# Designing a minibinder against the exodeoxyribonuclease 7 small subunit

How can a small protein cover a helical surface where greasy side chains lie among charged ones? Burying hydrocarbon is favorable, but taking water away from an unpaired charge is costly. That is the problem posed by this target, the exodeoxyribonuclease 7 small subunit from Bacteroidota.

Target sequence: MEKIKNYETALSELKTIVSKIENDSVSVDELTKKVERASELMKYCKTVLTKTETEVNSALDDMVDLNEDSND

Starting binder, 78 residues: MSYEELKAIIEKLKREQAEYAKKHAGSIIGQKRATPMDIILRLMDKALEMFKKSDEKDTIEKYILFLMGVFLSIKNSN

Modelled complex:
């Protein structure tokens, strides 16, 4: 499996995979490889976006729950 | 599943993606979620075209259903 470096690289590769499928005649064997790679990239993107949203929401909740004493 | 059943589900997911994108048009995070959802739908459309033409319908159906699961996973993530 190819290593995924970051969200933007993963999204760029996803766009390339889809563009290739849309513009070229793709065999079932080629579709299999591209779907598997696209799935890995999509799951990575989901994980990054979900983690970012969770971390932002947790930081905001901590500020509210602590009544702002955490900052000074 | 039949071609018409798969197509109907994909069309429903397209409406859900469009509604999601419209709700989050002013949100950077929401736009970043909507983009991979749209990409998955485009993959599903191509796979559906191949399903209709190919003799390997069972294999392609598996991939369409798998992509539907990934789409829902992204949509339902908090």
């Amino acid at each position: 499996m190819e290593k995924i470096k970051n969200y933007e690289t993963a999204l760029s590769e996803l766009k390339t995979i889809v563009s290739k499928i849309e513009n070229d005649s793709v065999s079932v064997d080629e579709l299999t490889k591209k779907v598997e790679r696209a799935s890995e990239l999509m799951k990575y993107c989901k994980t990054v976006l979900t983690k970012t949203e969770t971390e932002v929401n947790s930081a905001l909740d901590d500020m509210v729950d602590l009544n702002e004493d955490s900052n000074d | 599943m039949s071609y018409e059943e798969l197509k109907a589900i994909i069309e429903k997911l397209k409406r859900e993606q469009a509604e999601y994108a419209k709700k989050h048009a002013g949100s950077i995070i929401g736009q970043k979620r909507a983009t991979p959802m749209d990409i998955i739908l485009r993959l599903m459309d191509k796979a559906l075209e191949m399903f209709k033409k190919s003799d390997e319908k069972d294999t392609i159906e598996k991939y369409i259903l798998f992509l539907m699961g990934v789409f829902l996973s992204i949509k339902n993530s908090n």

Every structure and outcome here comes from computational prediction, and none is measured. Each variant mutates the reference, the best design so far, which is initially the starting binder. Residues belong to the binder unless marked as the target's.

1. Problem: The starting binder cannot be placed confidently on the target, so its contacts are unknown. What does M50N+S77E, in helix 2 and the tail, do? Solution: The pair is predicted to be deleterious. Its placement is also uncertain, so contacts offer no explanation.

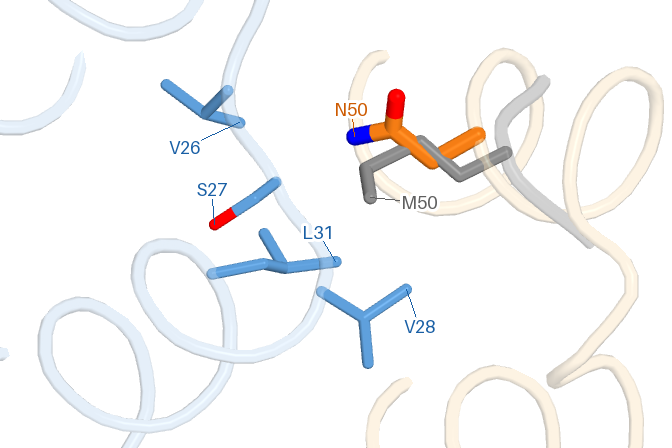
M50N near target V26, S27, V28 and L31, with the old side chain gray, the new one orange and target residues blue. Only one of the repeated predictions is pictured each time, with dashes for its possible hydrogen bonds; the text counts only contacts that most of the models share.

2. Problem: How does I29V+R42M fare, shortening one helix 2 side chain and removing another's charge? Solution: It is predicted to be deleterious, again with no reliable structure to show why.

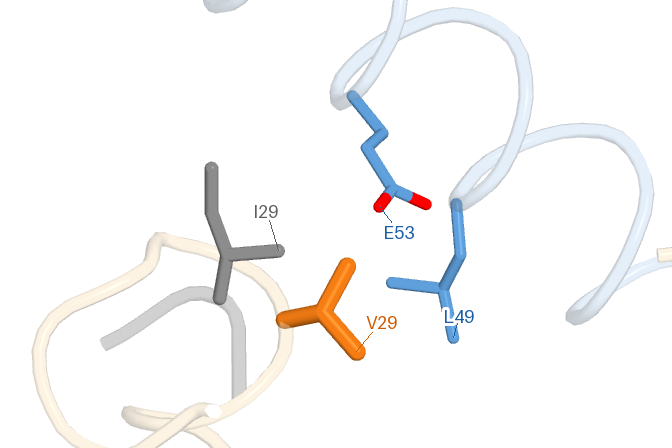
I29V beside target L49 and E53.

3. Problem: What follows from I60L+V70I, which moves one branch and adds one carbon in helix 3? Solution: The prediction is beneficial, and this becomes the reference. A defined complex emerges, with I70 against target S39 and M42 and L60 grazing target L31. Better packing is plausible, though neither mutation can be credited alone.

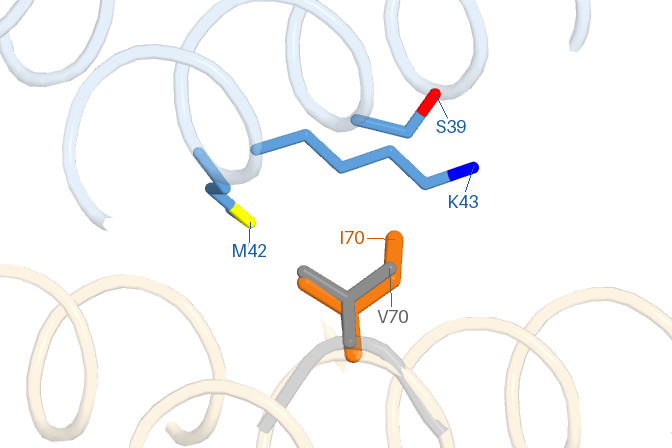
V70I beside target S39, M42 and K43.

4. Problem: I70 rests on target S39 and M42. What does I70Y do? Solution: Tyrosine is predicted to be deleterious. The binding geometry becomes uncertain, perhaps because the ring is too large to fit against the target helix.

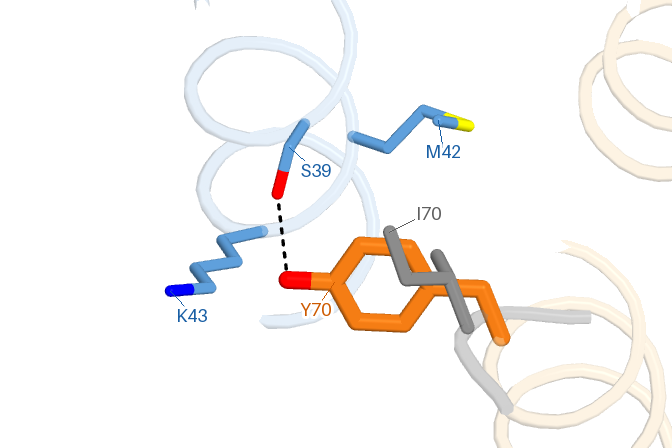
I70Y facing target S39, M42 and K43.

5. Problem: L60 grazes target L31, and S73 hydrogen-bonds to target K46. How does L60F+S73N compare? Solution: It is predicted to be deleterious, with no dependable placement. Crowding at position 60 or a disturbed hydrogen bond could be responsible.

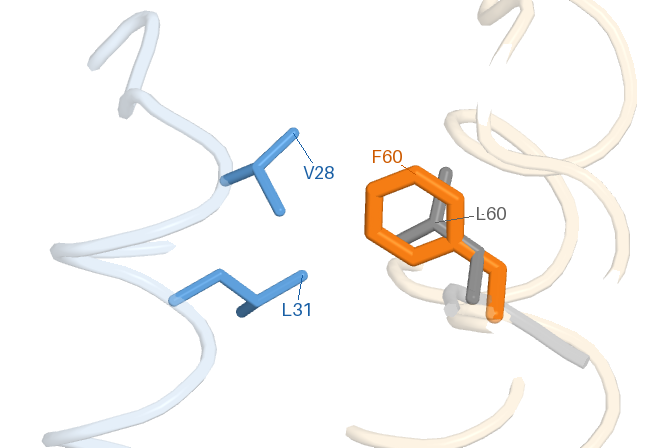
L60F near target V28 and L31.

6. Problem: I29 contacts target T52, while R33 lies against target L49 and forms a salt bridge with target E53. What about I29K+R33K? Solution: The predicted effect is strongly deleterious, and the complex is no longer well defined. Lysine may replace neither isoleucine's nonpolar packing nor arginine's broad, hydrogen-bonding tip.

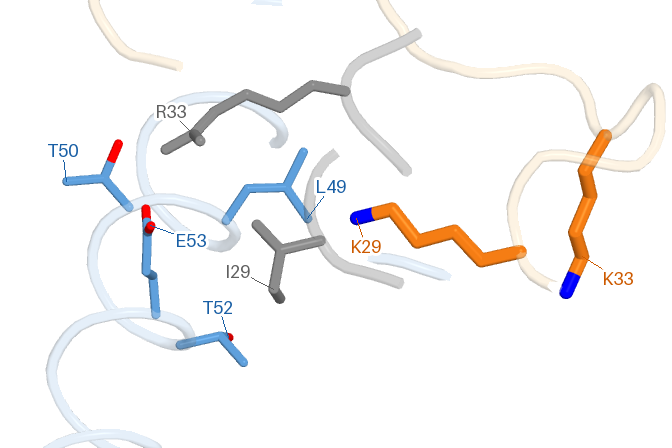
I29K+R33K laid onto the reference's pose, with target L49, T50, T52 and E53.

7. Problem: R42 touches target V18 and pairs with target E22, while N78 brushes target T50 and E53. What does R42L+N78K do? Solution: This variant is predicted to be strongly deleterious. It has no reliable placement, possibly because leucine cannot form the salt bridge, although N78K may contribute.

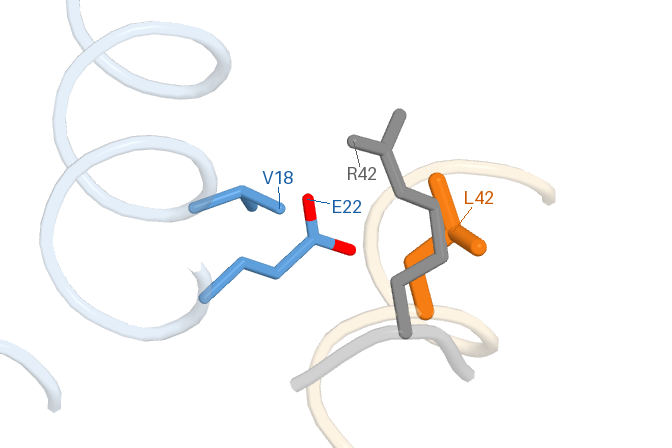
R42L beside target V18 and E22.

8. Problem: K32 lies against target Y7 and L49, with a backbone hydrogen bond to the former, and E56 touches target V28. How does K32W+E56W fare? Solution: The tryptophans are predicted to be deleterious. Docking becomes uncertain, and either ring might be too bulky.

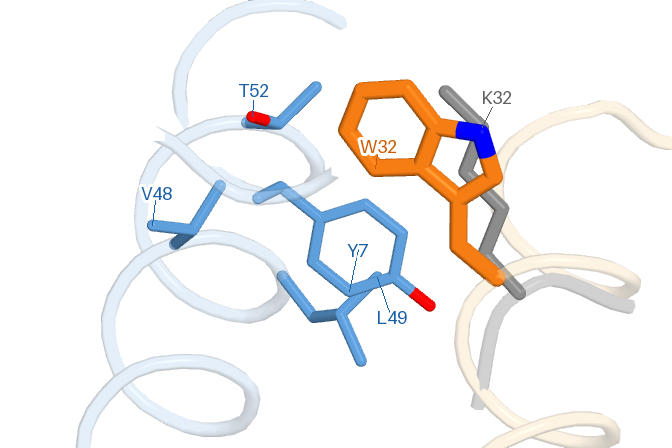
K32W among target Y7, V48, L49 and T52.

9. Problem: Loop residue S54 just reaches target V28, and S73 hydrogen-bonds to target K46. What follows from S54V+S73W? Solution: The prediction is deleterious, without a clear binding arrangement. As in variant 5, losing the S73 hydroxyl is a possible cause, but neither variant isolates it.

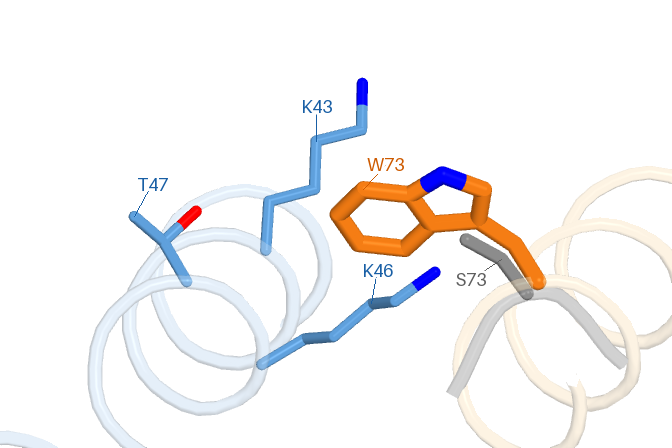
S73W near target K43, K46 and T47.

10. Problem: F66, in helix 3, covers target V35 and S39. What does F66V do? Solution: Valine is predicted to be deleterious. The binder loses its defined position, probably because the shorter side chain cannot span the gap that the ring fills.

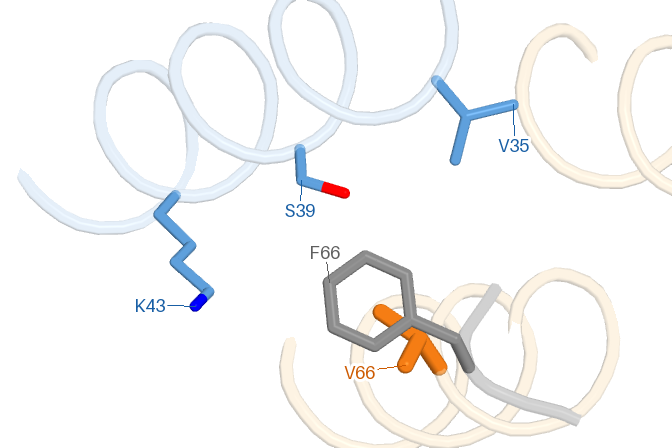
F66V facing target V35, S39 and K43.

11. Problem: I40, in helix 2, meets target M42. How does I40A compare? Solution: Alanine is predicted to be beneficial and is carried forward. It still contacts target M42, suggesting that a methyl group suffices and lets the helices settle together more easily.

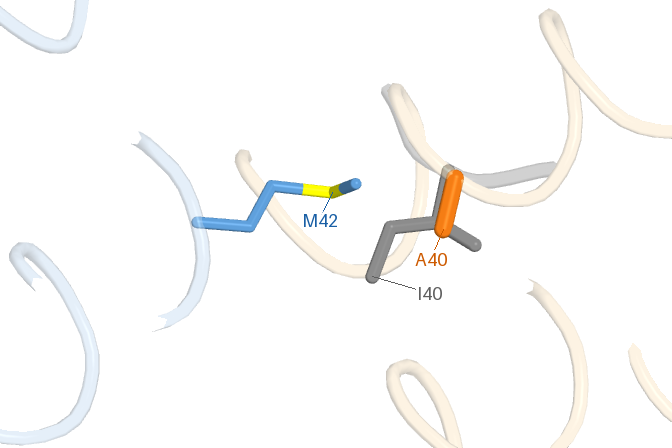
I40A beside target M42.

12. Problem: A40 meets target M42, and E56 touches target V28. What about A40Y+E56L? Solution: Together they are predicted to be strongly deleterious, leaving no trustworthy complex. Crowding by tyrosine would fit the preference for alanine over isoleucine, though position 56 changes too.

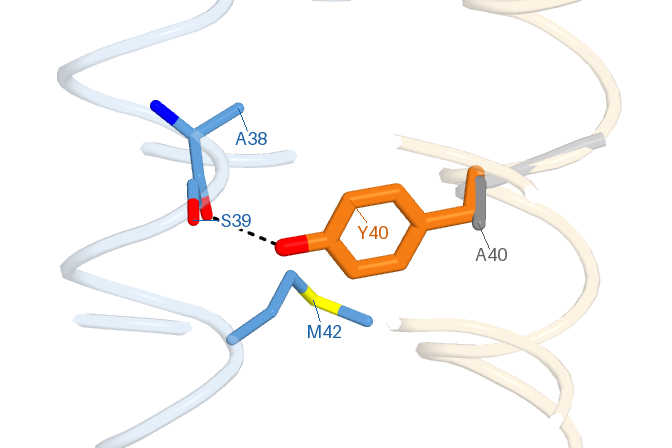
A40Y near target A38, S39 and M42.

13. Problem: In the current reference, L60 sits against target V28. What does L60G do? Solution: The predicted effect is strongly deleterious, and placement becomes uncertain. Glycine removes the packing side chain and may also loosen helix 3.

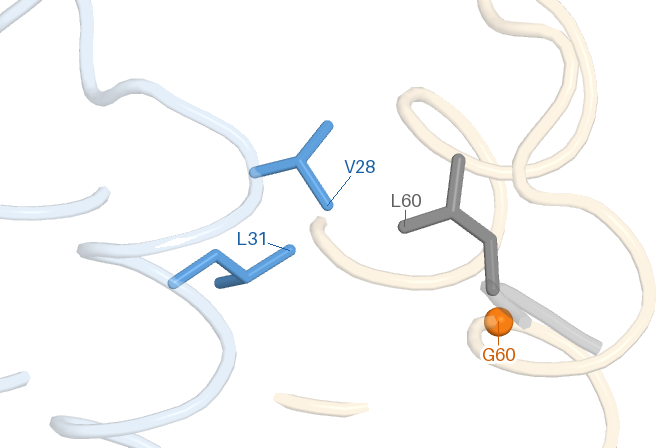
L60G beside target V28 and L31.

14. Problem: M50, in helix 2, nestles among target V26, V28 and L31. How does M50I fare? Solution: Isoleucine is predicted to be strongly deleterious. It only skims those residues, and F66 loses its packing against target V35. Methionine's flexible reach seems to matter more than hydrophobicity alone.

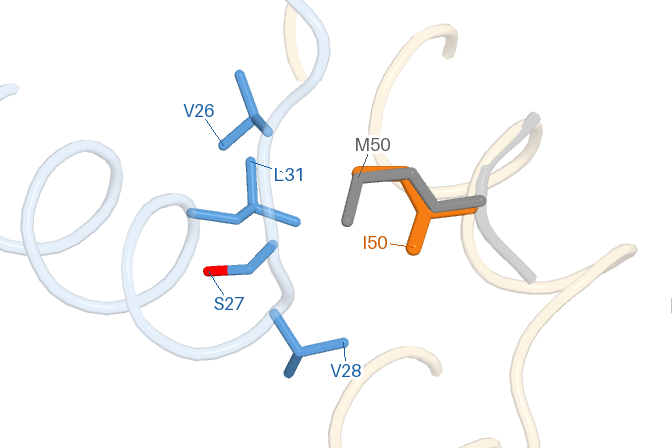
M50I among target V26, S27, V28 and L31.

15. Problem: I29 now contacts target T52 and E53, while Y63 touches target T32 and V35 and hydrogen-bonds to the threonine. What follows from I29F+Y63I? Solution: The pair is predicted to be beneficial and joins the reference. F29 keeps the same partners. I63 gives up the hydrogen bond but adds target L31 to its packing, and K32 loses its packing against target Y7. Improved nonpolar fit may outweigh these losses, but each mutation's share is unknown.

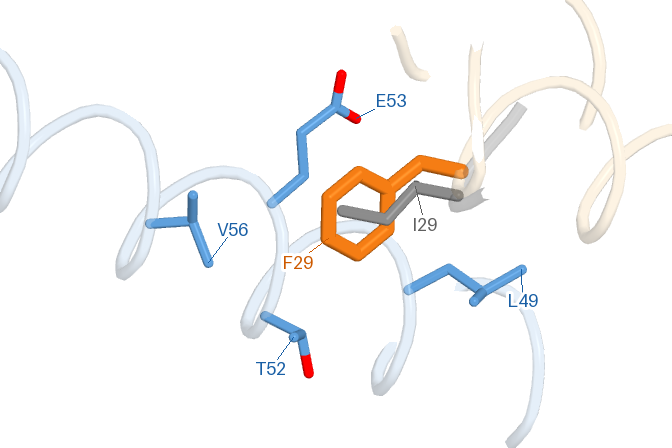
I29F near target L49, T52, E53 and V56.

16. Problem: F29 lies across target T52 and E53. What does F29K do? Solution: Lysine is predicted to be deleterious. Of those partners it keeps only target E53, and R33 loses a hydrogen bond to target T50, although K32 regains target Y7. Position 29 apparently benefits more from nonpolar surface than from a charge opposite to the glutamate's.

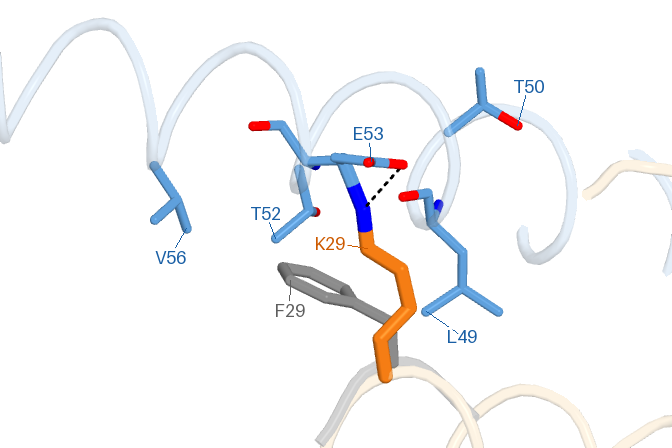
F29K with target L49, T50, T52, E53 and V56.

17. Problem: I74, in helix 3, leans on target K46. How does I74S compare? Solution: The prediction is deleterious. Serine hardly reaches that lysine, and packing is lost between A40 and target M42, I70 and target K43, and S77 and target K46. K32 regains target Y7 and S73 adds a backbone hydrogen bond to target K46, but these seem not to replace isoleucine's support of the lysine's hydrocarbon stem.

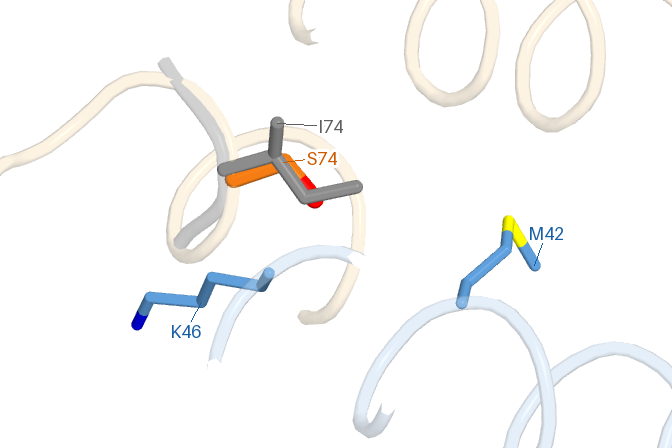
I74S beside target M42 and K46.

18. Problem: P36, in helix 2, lightly contacts target Y7 and M42. What about P36L? Solution: Leucine is predicted to be beneficial and is kept. It packs against target C45, and K32 regains target Y7. R33 loses its hydrogen bond to target T50, while T35 and R42 lose packing against target L11 and E22, respectively. Leucine probably fills space better, and replacing proline may steady the helix.

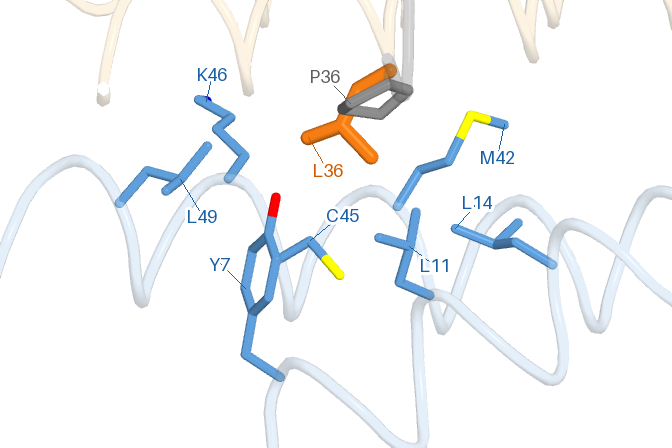
P36L among target Y7, L11, L14, M42, C45, K46 and L49.

19. Problem: L43 contacts target V18 and I21, and E56 touches target V28 near the like charge of target D29. What does L43I+E56L do? Solution: The pair is predicted to be neutral, so the reference stands. Both positions keep their packing partners, and the charge clash disappears. R42 regains packing against target E22, but binder K46 loses a hydrogen bond to the backbone of target I21, so gains and losses may cancel.

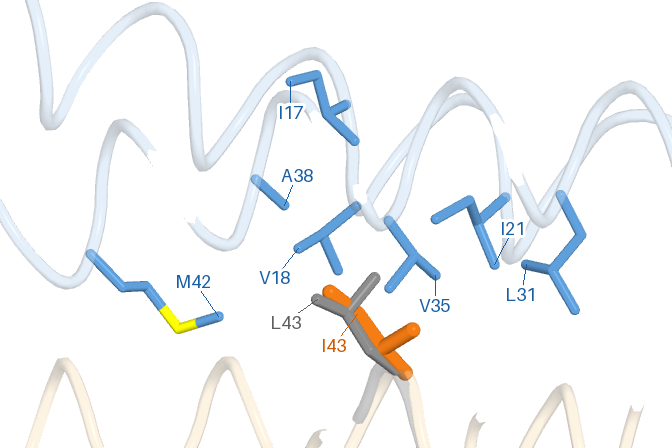
L43I with nearby target residues, including I17, V18 and I21.

The best design is variant 18, which carries I29F+P36L+I40A+I60L+Y63I+V70I. It is predicted to be far better than the start, with a confidently modelled interface.

Final sequence: MSYEELKAIIEKLKREQAEYAKKHAGSIFGQKRATLMDIALRLMDKALEMFKKSDEKDTLEKIILFLMGIFLSIKNSN

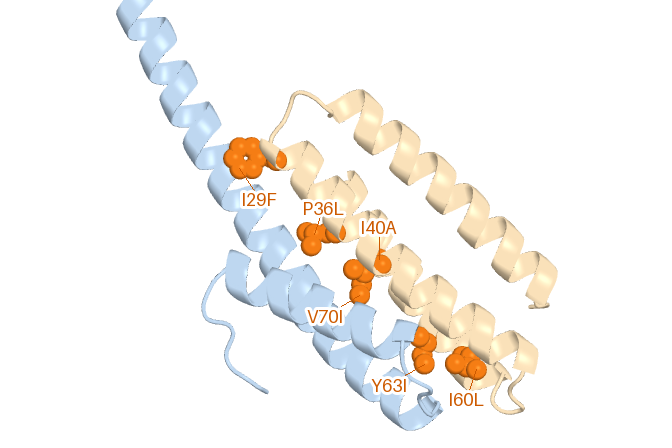
The final complex, with the target pale blue, the binder pale orange and side chains that differ from the start as orange spheres.

The predictions favor a largely nonpolar face on helices 2 and 3, with each side chain sized to its place. Helix 2 offers phenylalanine at 29 for target T52 and E53, leucine at 36 for target C45, small alanine at 40 for target M42, and flexible methionine at 50 for target V26, V28 and L31. I39 and L43 cover target L14, V18 and I21. Helix 3 sets aliphatic side chains at 60, 63, 67, 70 and 74, and an aromatic ring at 66, along the target from V28 to K46.

Polar contacts complete the modelled interface. R33 and R42 form salt bridges with target E53 and E22, binder K46 hydrogen-bonds to the backbone of target I21 and D24, and S73 hydrogen-bonds to target K46, though none is tested alone.

Single mutations argue against lysine at 29, isoleucine at 40 or 50, tyrosine at 70, and shrinking 60, 66 or 74. Paired mutations suggest, less firmly, avoiding large rings at 32, 40, 60 and 73 and leaving both arginines in place.